# Mutations at the interface of a minibinder with BadG

A phenylalanine on a strand of BadG, a subunit of bacterial benzoyl-CoA reductase, was the landmark of the site covered by a 92-residue helical minibinder. None of the binders described here was made or assayed, and all structures and effects on binding are predictions.

Target sequence: MEYKIGIDLGSTAIKTVIVKDTELLWKKVVPTAPGQEALALKLIDDGLTDLAIKKKDIGGISVTGYGKNLITQAHTVIDEVSANAWGVYLLSDKKARTVINIGGQDIKIIRISEDGKLSDFKMNDKCAAGTGRFFEMAGRILDTPIYDFATLADNADASINLNSTCAVFAESEIVSLLAKGTKKENIIRGLHESIARRIAGMLGNQEIEDDLYLDGGAANNGGLASAIEDEIFRAVNVLSYPQFTVAYGAACFLM

Starting binder: DVEELLSEMDPRELFMYLAAREMGDDEEEAIKIVRDILESEDFEEFASEFLELADYYRVAKELGNEEMVEILKERYEDFVEELEEEVEEERQ

Here is the predicted structure of the unmutated complex.
């Protein structure tokens, strides 16, 4: 019996999964902190303990993401975008062809070939509003937990046009709106709508017949997913555990 | 002496050096960037960001996506500027 481990060393979070063949058996996420290798090794030990798996039964450890070259115990290192493509391809029952990934630092559009390989990708061209780091800043300024954003956006009573595409200017815009007495529900909905417009621009005019997939930690925010669907007039599929798709793809990568 | 400095690099440092060269830096600038990252108080953050950019750049080149290559070069230039500012502040 052979188990495989995938580690996604993200800028804001470290994600670890354990699979057998392609079956996801275990997953855990922790905030990124100094000593990333020690954190990753602890996650592995937790997973082995929880599943009662001996180290001898581990067939491989694949690492990807922001700090992937910091892990000396890795058997395989794979680039983040290829791991993302492979993970979503497998988890979508091989149906996915386009993924919108909203990570801690970047927004990416990822194209997947019929055989699950990365065929192309596009990233934002500068510091972008809408990343996980941006949402953390917005939550601080609005004095609002990010997990409340979807519900608050649903309660919005006006459409707010947020113009900034740069996270630095977006922060100033949010502060100004608050100072004018704008309801935070309306600001949050406006944030979701502004991010959705940016994603629509990144997708472009391409004739995409396949369903779109959304992953990354921000995909757990249903308010953002709904805003994207509204902007592009297309269904956006969010897989189970969308923050683990990259780690899953790394684990399932064959060398 | 460039040859001497390169011979003293461990494999990760050499990987970063080669990545900087691929992104357009000459030998002296590539060595300086690697040294600045290693000596930074925020070493793990800068090293991780650098390696991620290098990885995206390599993938974009392998795909033949020239638009993405240019975007990543621009982000790399911004990274170098930020690194230089941080190192200068630490020295003062």
């Amino acid at each position: 019996m052979e188990y495989k481990i995938g580690i996604d060393l993200g800028s804001t979070a470290i994600k670890t999964v354990i699979v057998k063949d392609t079956e996801l058996l275990w997953k855990k996420v922790v905030p990124t902190a100094p000593g990333q290798e020690a954190l990753a090794l602890k996650l592995i030990d937790d997973g082995l303990t929880d599943l009662a798996i001996k180290k001898k039964d581990i067939g491989g450890i694949s690492v990807t993401g922001y700090g992937k070259n910091l892990i000396t115990q890795a058997h395989t290192v794979i680039d983040e975008v290829s791991a993302n493509a492979w993970g979503v391809y497998l988890l979508s029952d091989k149906k996915a062809r386009t993924v919108i990934n909203i990570g801690g630092q970047d927004i990416k559009i990822i194209r997947i070939s019929e055989d699950g390989k990365l065929s192309d990708f596009k990233m934002n061209d500068k510091c972008a509003a809408g990343t996980g780091r941006f949402f953390e800043m917005a939550g601080r300024i609005l004095d609002t937990p990010i997990y409340d954003f979807a519900t608050l956006a649903d309660n919005a009573d006006a459409s707010i046009n947020l113009n900034s595409t740069c996270a630095v200017f977006a922060e100033s815009e949010i502060v100004s709106l608050l100072a004018k007495g704008t309801k935070k529900e309306n600001i949050i909905r406006g944030l979701h709508e502004s991010i959705a417009r940016r994603i629509a621009g990144m997708l472009g005019n391409q004739e995409i017949e396949d369903d779109l997939y959304l992953d990354g930690g921000a995909a757990n925010n249903g308010g953002l997913a709904s805003a994207i669907e509204d902007e592009i007039f297309r269904a956006v599929n969010v897989l189970s555990y969308p923050q683990f798709t990259v780690a899953y793809g790394a684990a399932c990568f064959l060398m | 002496d460039v040859e001497e400095l390169l011979s003293e690099m461990d494999p990760r440092e050499l990987f970063m050096y080669l990545a900087a060269r691929e992104m357009g830096d000459d030998e002296e600038e590539a060595i300086k960037i690697v040294r600045d990252i290693l000596e930074s108080e925020d070493f793990e953050e800068f090293a991780s960001e650098f390696l991620e950019l290098a990885d995206y750049y390599r993938v974009a080149k392998e795909l033949g996506n020239e638009e993405m290559v240019e975007i990543l070069k621009e982000r790399y230039e911004d990274f170098v500027e930020e690194l230089e500012e941080e190192v200068e502040e630490e020295r003062q």

That phenylalanine, target F121, lay against binder V59, A60, L63 and M68. Binder N65 hydrogen-bonded to the same strand, Y56 hydrogen-bonded to target E80, and D55 and R75 formed salt bridges with target K68 and D106, respectively. Each design below was derived from and compared with the incumbent, the best design up to that point. All mutations were in the binder.

## S48->I and D55->R

The first design combined S48->I with D55->R, both in helix 4, and ranked far worse than the starting binder. Serine had rested on target Y66, whereas isoleucine met target Q36 and L70. Arginine lay against target G65, Y66 and D79 but gave up the salt bridge to target K68. A positive charge beside that lysine may have been unfavorable, although the two mutations were not separated. Neither was kept.

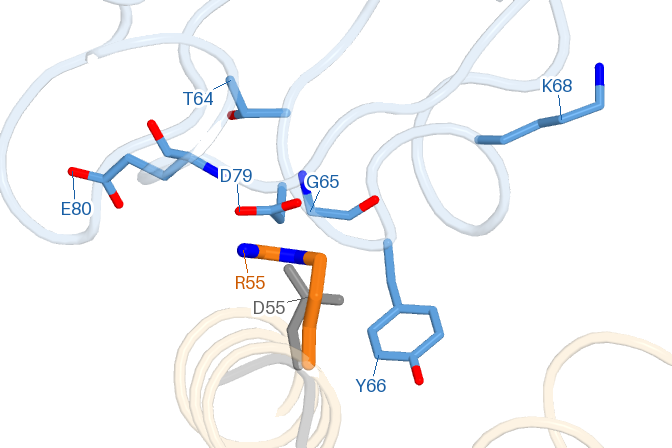
D55->R near target Y66, K68 and D79, with the old side chain in gray, the new one in orange and target residues in blue. These views use one predicted model apiece and draw its polar contacts as dashes; some don't hold up in repeat predictions, and the text doesn't count them.

## L51->I and A60->F

Introducing L51->I and A60->F in helix 4 was expected to reduce affinity greatly. L51 had touched target N69 and A60 had touched target F121, but the mutant could not be placed reliably on the target. Phenylalanine may have been too large for the space that alanine filled, and β-branched isoleucine is less suited to a helix than leucine. The starting binder remained the incumbent.

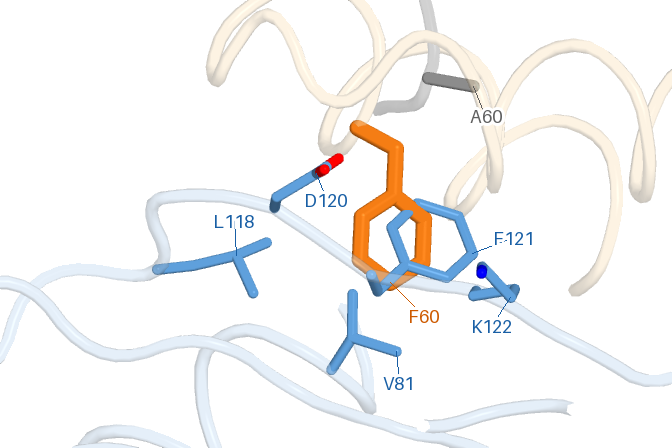
A60->F, overlaid on the earlier design's pose, near target V81, L118 and F121.

## L63->Y and M68->F

The design carrying L63->Y in helix 4 and M68->F in helix 5 ranked far worse and was discarded. The original side chains had together covered target L118 through M123, while their replacements yielded no dependable binding geometry. Rigid aromatic rings may fit around target F121 less readily than aliphatic chains do.

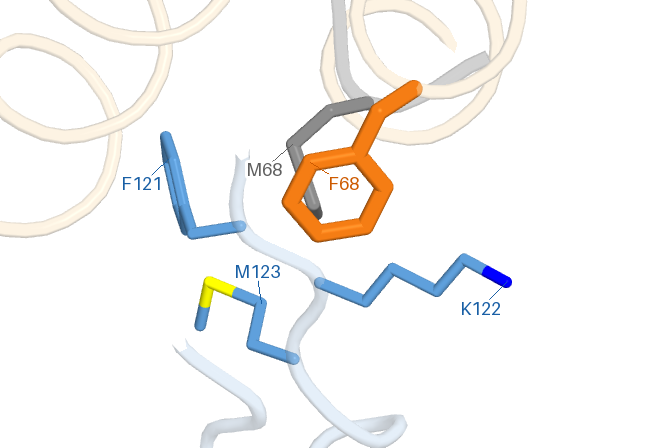
M68->F beside target F121, K122 and M123.

## R12->E and D55->L

R12->E in helix 2, paired with D55->L, was expected to reduce affinity. R12 had only grazed target L70, and glutamate settled against target N69. Leucine contacted target G65 and Y66 but could not replace the salt bridge to target K68. Elsewhere, binder F15 reached target Y66 and binder V59 lost touch with target V81. The loss of a polar partner for the lysine was one plausible cost, and the pair was dropped.

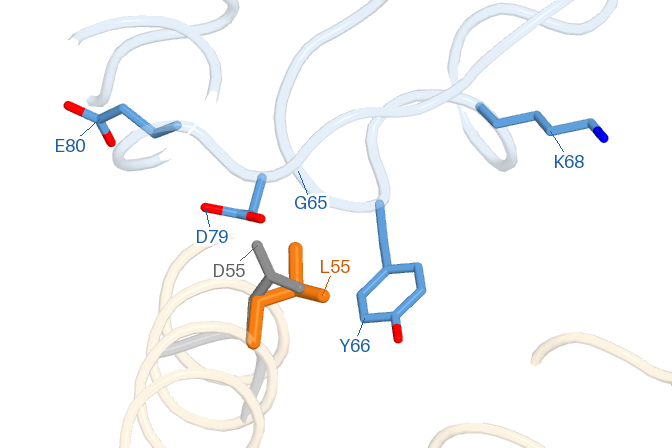
D55->L near target G65, Y66, K68 and D79.

## E45->P, E49->D, D55->Y and L72->R

With E45->P, E49->D and D55->Y in helix 4 and L72->R in helix 5, the design ranked far worse. E45 and E49 had lacked stable target contacts, D55 had paired with target K68, and L72 had brushed target F121 and M123. The mutant's placement was uncertain. Proline could have disrupted the main interface helix, but the lost salt bridge or a new charge beside hydrophobic residues could also have contributed. The incumbent was unchanged.

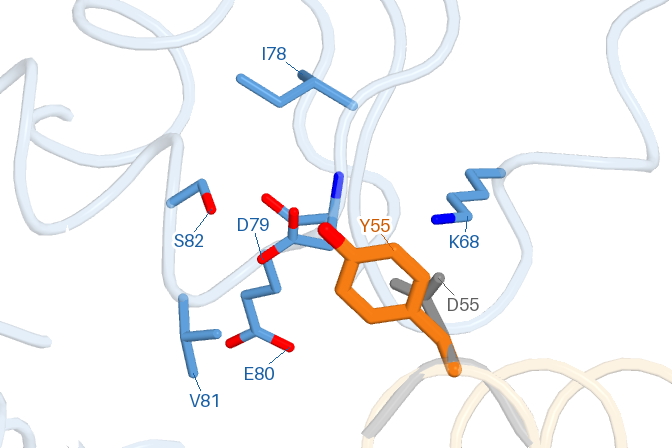
D55->Y, overlaid on the earlier design's pose, near target K68, D79 and E80.

## F15->H, S48->I, L63->W and R75->Q

Together, F15->H, S48->I, L63->W and R75->Q were expected to reduce affinity sharply. In the incumbent, F15 in helix 2 skimmed target N69, S48 met target Y66, and L63 lay along target L118 to F121. R75 in helix 5 engaged target D106 and the backbone of N124. No trustworthy complex emerged for the mutant, so the bulk of tryptophan and the loss of arginine's charge were only candidate explanations. This design was also set aside.

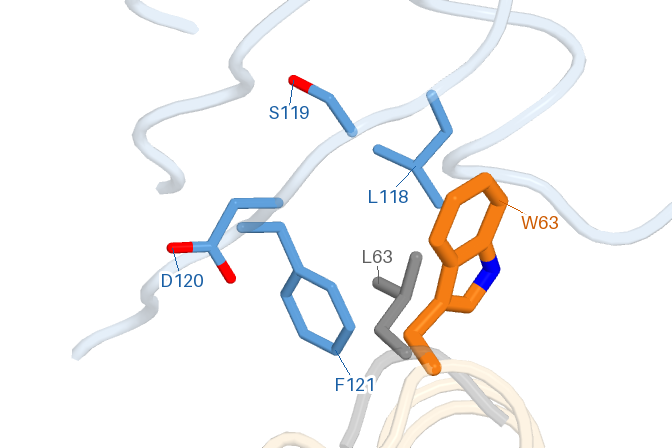
L63->W beside target L118, S119, D120 and F121.

## E44->F and S48->I

The combination of E44->F and S48->I in helix 4 ranked better and became the incumbent. E44 had hydrogen-bonded to the backbone of target G35, whereas phenylalanine spread across target T32, A33, P34 and Q36. Isoleucine retained serine's contact with target Y66 and added target S11. Binder E52 also gained a hydrogen bond to target S11, and binder Y56 packed against target E80.

This part of the target appeared to reward nonpolar coverage, as aromatic rings often pack well against proline. S48->I had already appeared in two poorly ranked designs, always with other mutations, so its own contribution remained unresolved.

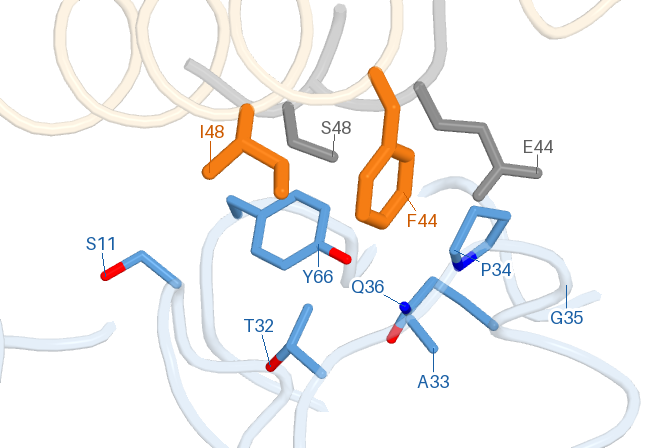
E44->F and S48->I with target S11, T32 through Q36, and Y66.

## P11->R and D55->N

Adding P11->R in helix 2 and D55->N was expected to enhance affinity, and both were carried forward. Neither proline nor arginine held a steady target contact at this stage. Asparagine exchanged the salt bridge for hydrogen bonds to target K68 and the backbone of target Y66. Unlike the arginine, leucine and tyrosine tried earlier, it preserved both the size of aspartate and a polar partner for the lysine. That may explain the result, although replacing proline could also have affected helix 2.

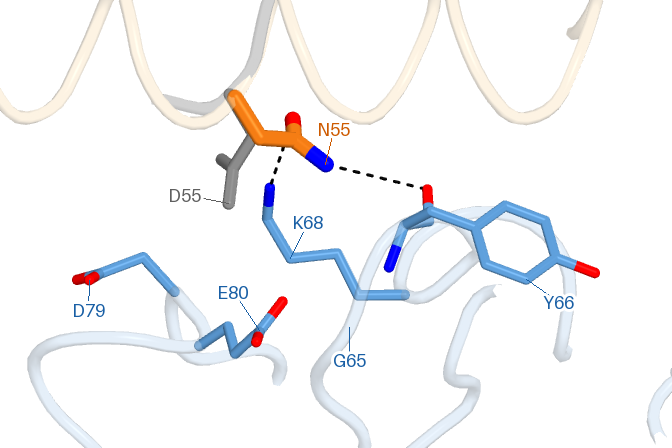
D55->N near target Y66, K68 and D79.

## F43->Y and E90->V

F43->Y in helix 4 and E90->V in helix 5 left the ranking essentially unchanged. Neither position engaged the target consistently before or after mutation, in keeping with the neutral result. The incumbent was retained.

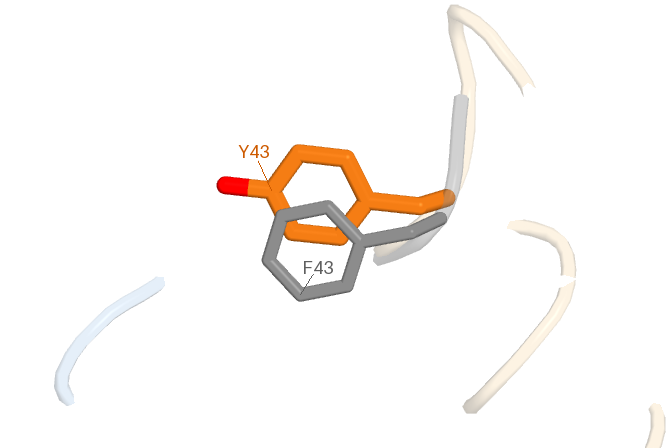
F43->Y, with no target residue near enough to be drawn.

## E49->K and N65->Y

The design with E49->K in helix 4 and N65->Y in the following loop ranked far worse and was rejected. In the incumbent, E49 formed a salt bridge with target K126, and N65 hydrogen-bonded to target D120 and the backbone of F121. The mutant had no well-defined position on the target. The new lysine may have repelled target K126, and tyrosine probably could not reproduce the bonding of a short amide.

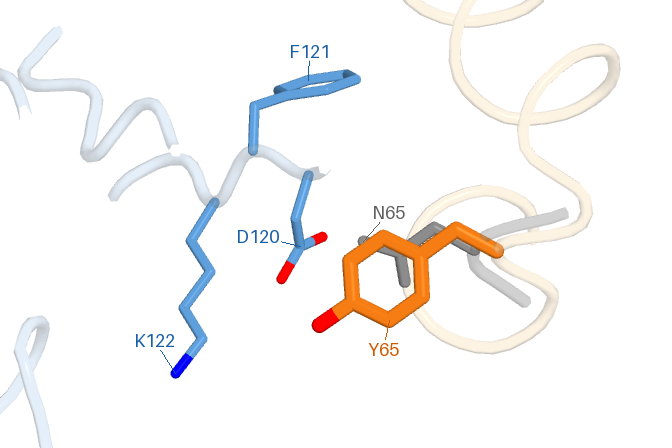
N65->Y beside target D120, F121 and K122.

## F44->E and L72->F

The reversion F44->E, combined with L72->F, was expected to reduce affinity. Of the target residues that F44 had covered, glutamate touched only P34. F72 made fuller contact with target F121 and M123 than leucine had, but binder M68 lost its contact with target F121. The result was consistent with a preference for a ring at position 44, though the new ring at position 72 may also have displaced useful packing. Neither mutation was adopted.

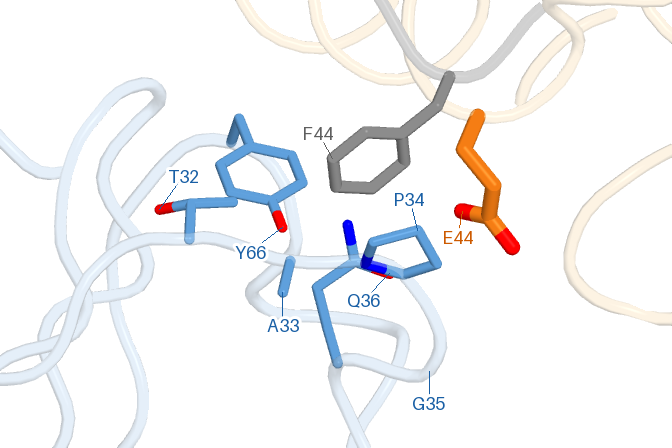
F44->E near target T32, A33, P34 and Q36.

## L5->I, F15->V, E52->N and I71->Q

A design combining L5->I, F15->V, E52->N and I71->Q ranked better and replaced the incumbent. Position 5 in helix 1 remained without a steady target contact. Valine kept the contact of F15 with target N69 and added target L70. N52 preserved the hydrogen bond to target S11 and the packing against target Y66, while removing a negative charge near target E80 and D106. In helix 5, Q71 hydrogen-bonded to the backbone of target M123 and N124, where isoleucine had made no lasting contact.

Binder R11 also reached target T72, whereas binder R12 loosened from target L70 and binder N55 lost its hydrogen bond to target K68. Reduced repulsion and new backbone bonding were plausible sources of the gain, but no mutation was assessed alone.

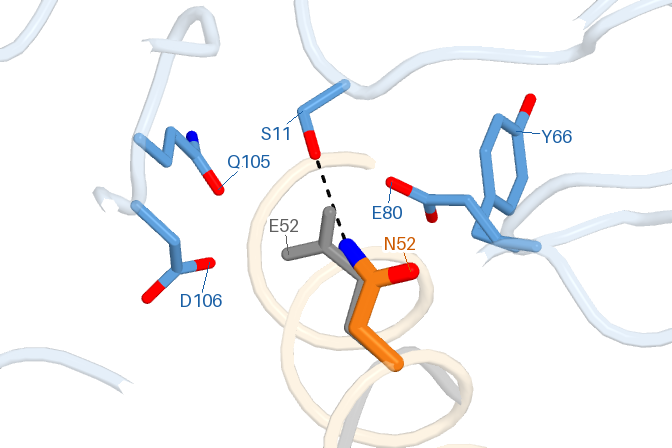
E52->N among target S11, Y66, E80 and D106.

## R11->L and F44->A

A large reduction in affinity was expected from R11->L with F44->A. In the incumbent, R11 hydrogen-bonded to the backbone of target N69 and lay against target T72, while F44 covered target T32 to P34. Neither replacement maintained contact. Binder V15 also separated from target N69 and L70, and binder N52 from target Y66, suggesting that one or both of the larger side chains had helped seat the helices. The incumbent stood.

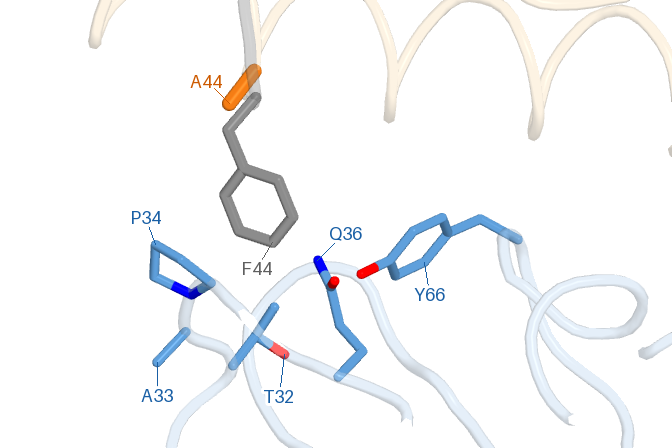
F44->A near target T32, A33 and P34.

## D1->G and R12->A

With D1->G and R12->A, the design ranked about level with the incumbent and was not carried forward. The N-terminal residue had no persistent target contact in either form. Alanine, like arginine, only grazed target L70, so the long side chain at position 12 appeared dispensable.

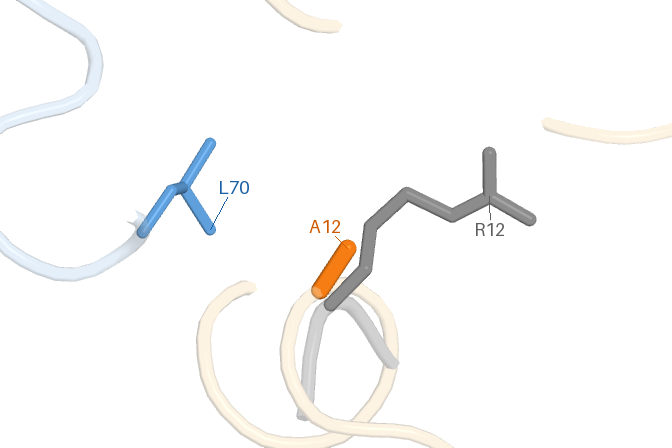
R12->A beside target L70.

## The final design and the preferences of the site

The best design overall carried L5->I, P11->R, F15->V, E44->F, S48->I, E52->N, D55->N and I71->Q. It ranked far better than the starting binder, and its interface was predicted with confidence.

Final binder: DVEEILSEMDRRELVMYLAAREMGDDEEEAIKIVRDILESEDFFEFAIEFLNLANYYRVAKELGNEEMVEQLKERYEDFVEELEEEVEEERQ

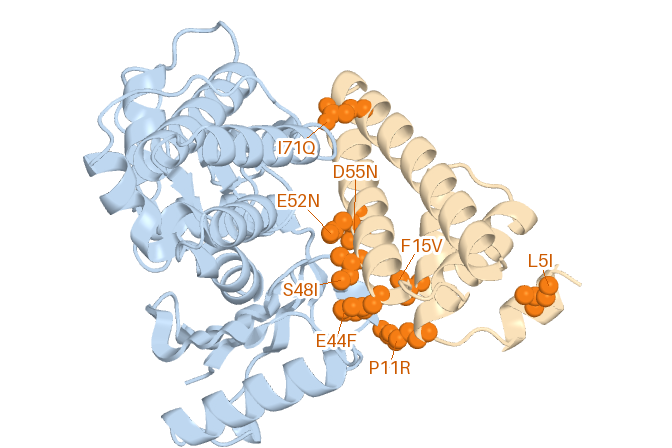
The final complex, with the target in pale blue, the binder in pale orange and side chains that differ from the start as orange spheres.

Because mutations were always assessed in groups, the preferences at single positions are inferences. Around target F121, the predictions favored keeping the binder's aliphatic V59, A60, L63 and M68, together with Y56, which also hydrogen-bonded to target E80. Polar binder residues bordered this patch: N65 and Q71 bonded to the target backbone, while R75 and E82 paired with target D106 and K126, respectively.

Along helix 4, the predictions favored an aromatic ring at position 44 over target P34, accompanied by isoleucine at 48 against target Y66. Small neutral amides suited positions 52 and 55, near the target's acidic residues. On helix 2, arginine at 11 and valine at 15 engaged the region around target N69.

The predictions disfavored designs that crowded target F121 with new aromatic residues, removed the ring at binder position 44, or placed large or nonpolar side chains at 55. Designs with proline at 45, lysine at 49, or replacements for N65 or R75 likewise ranked far worse.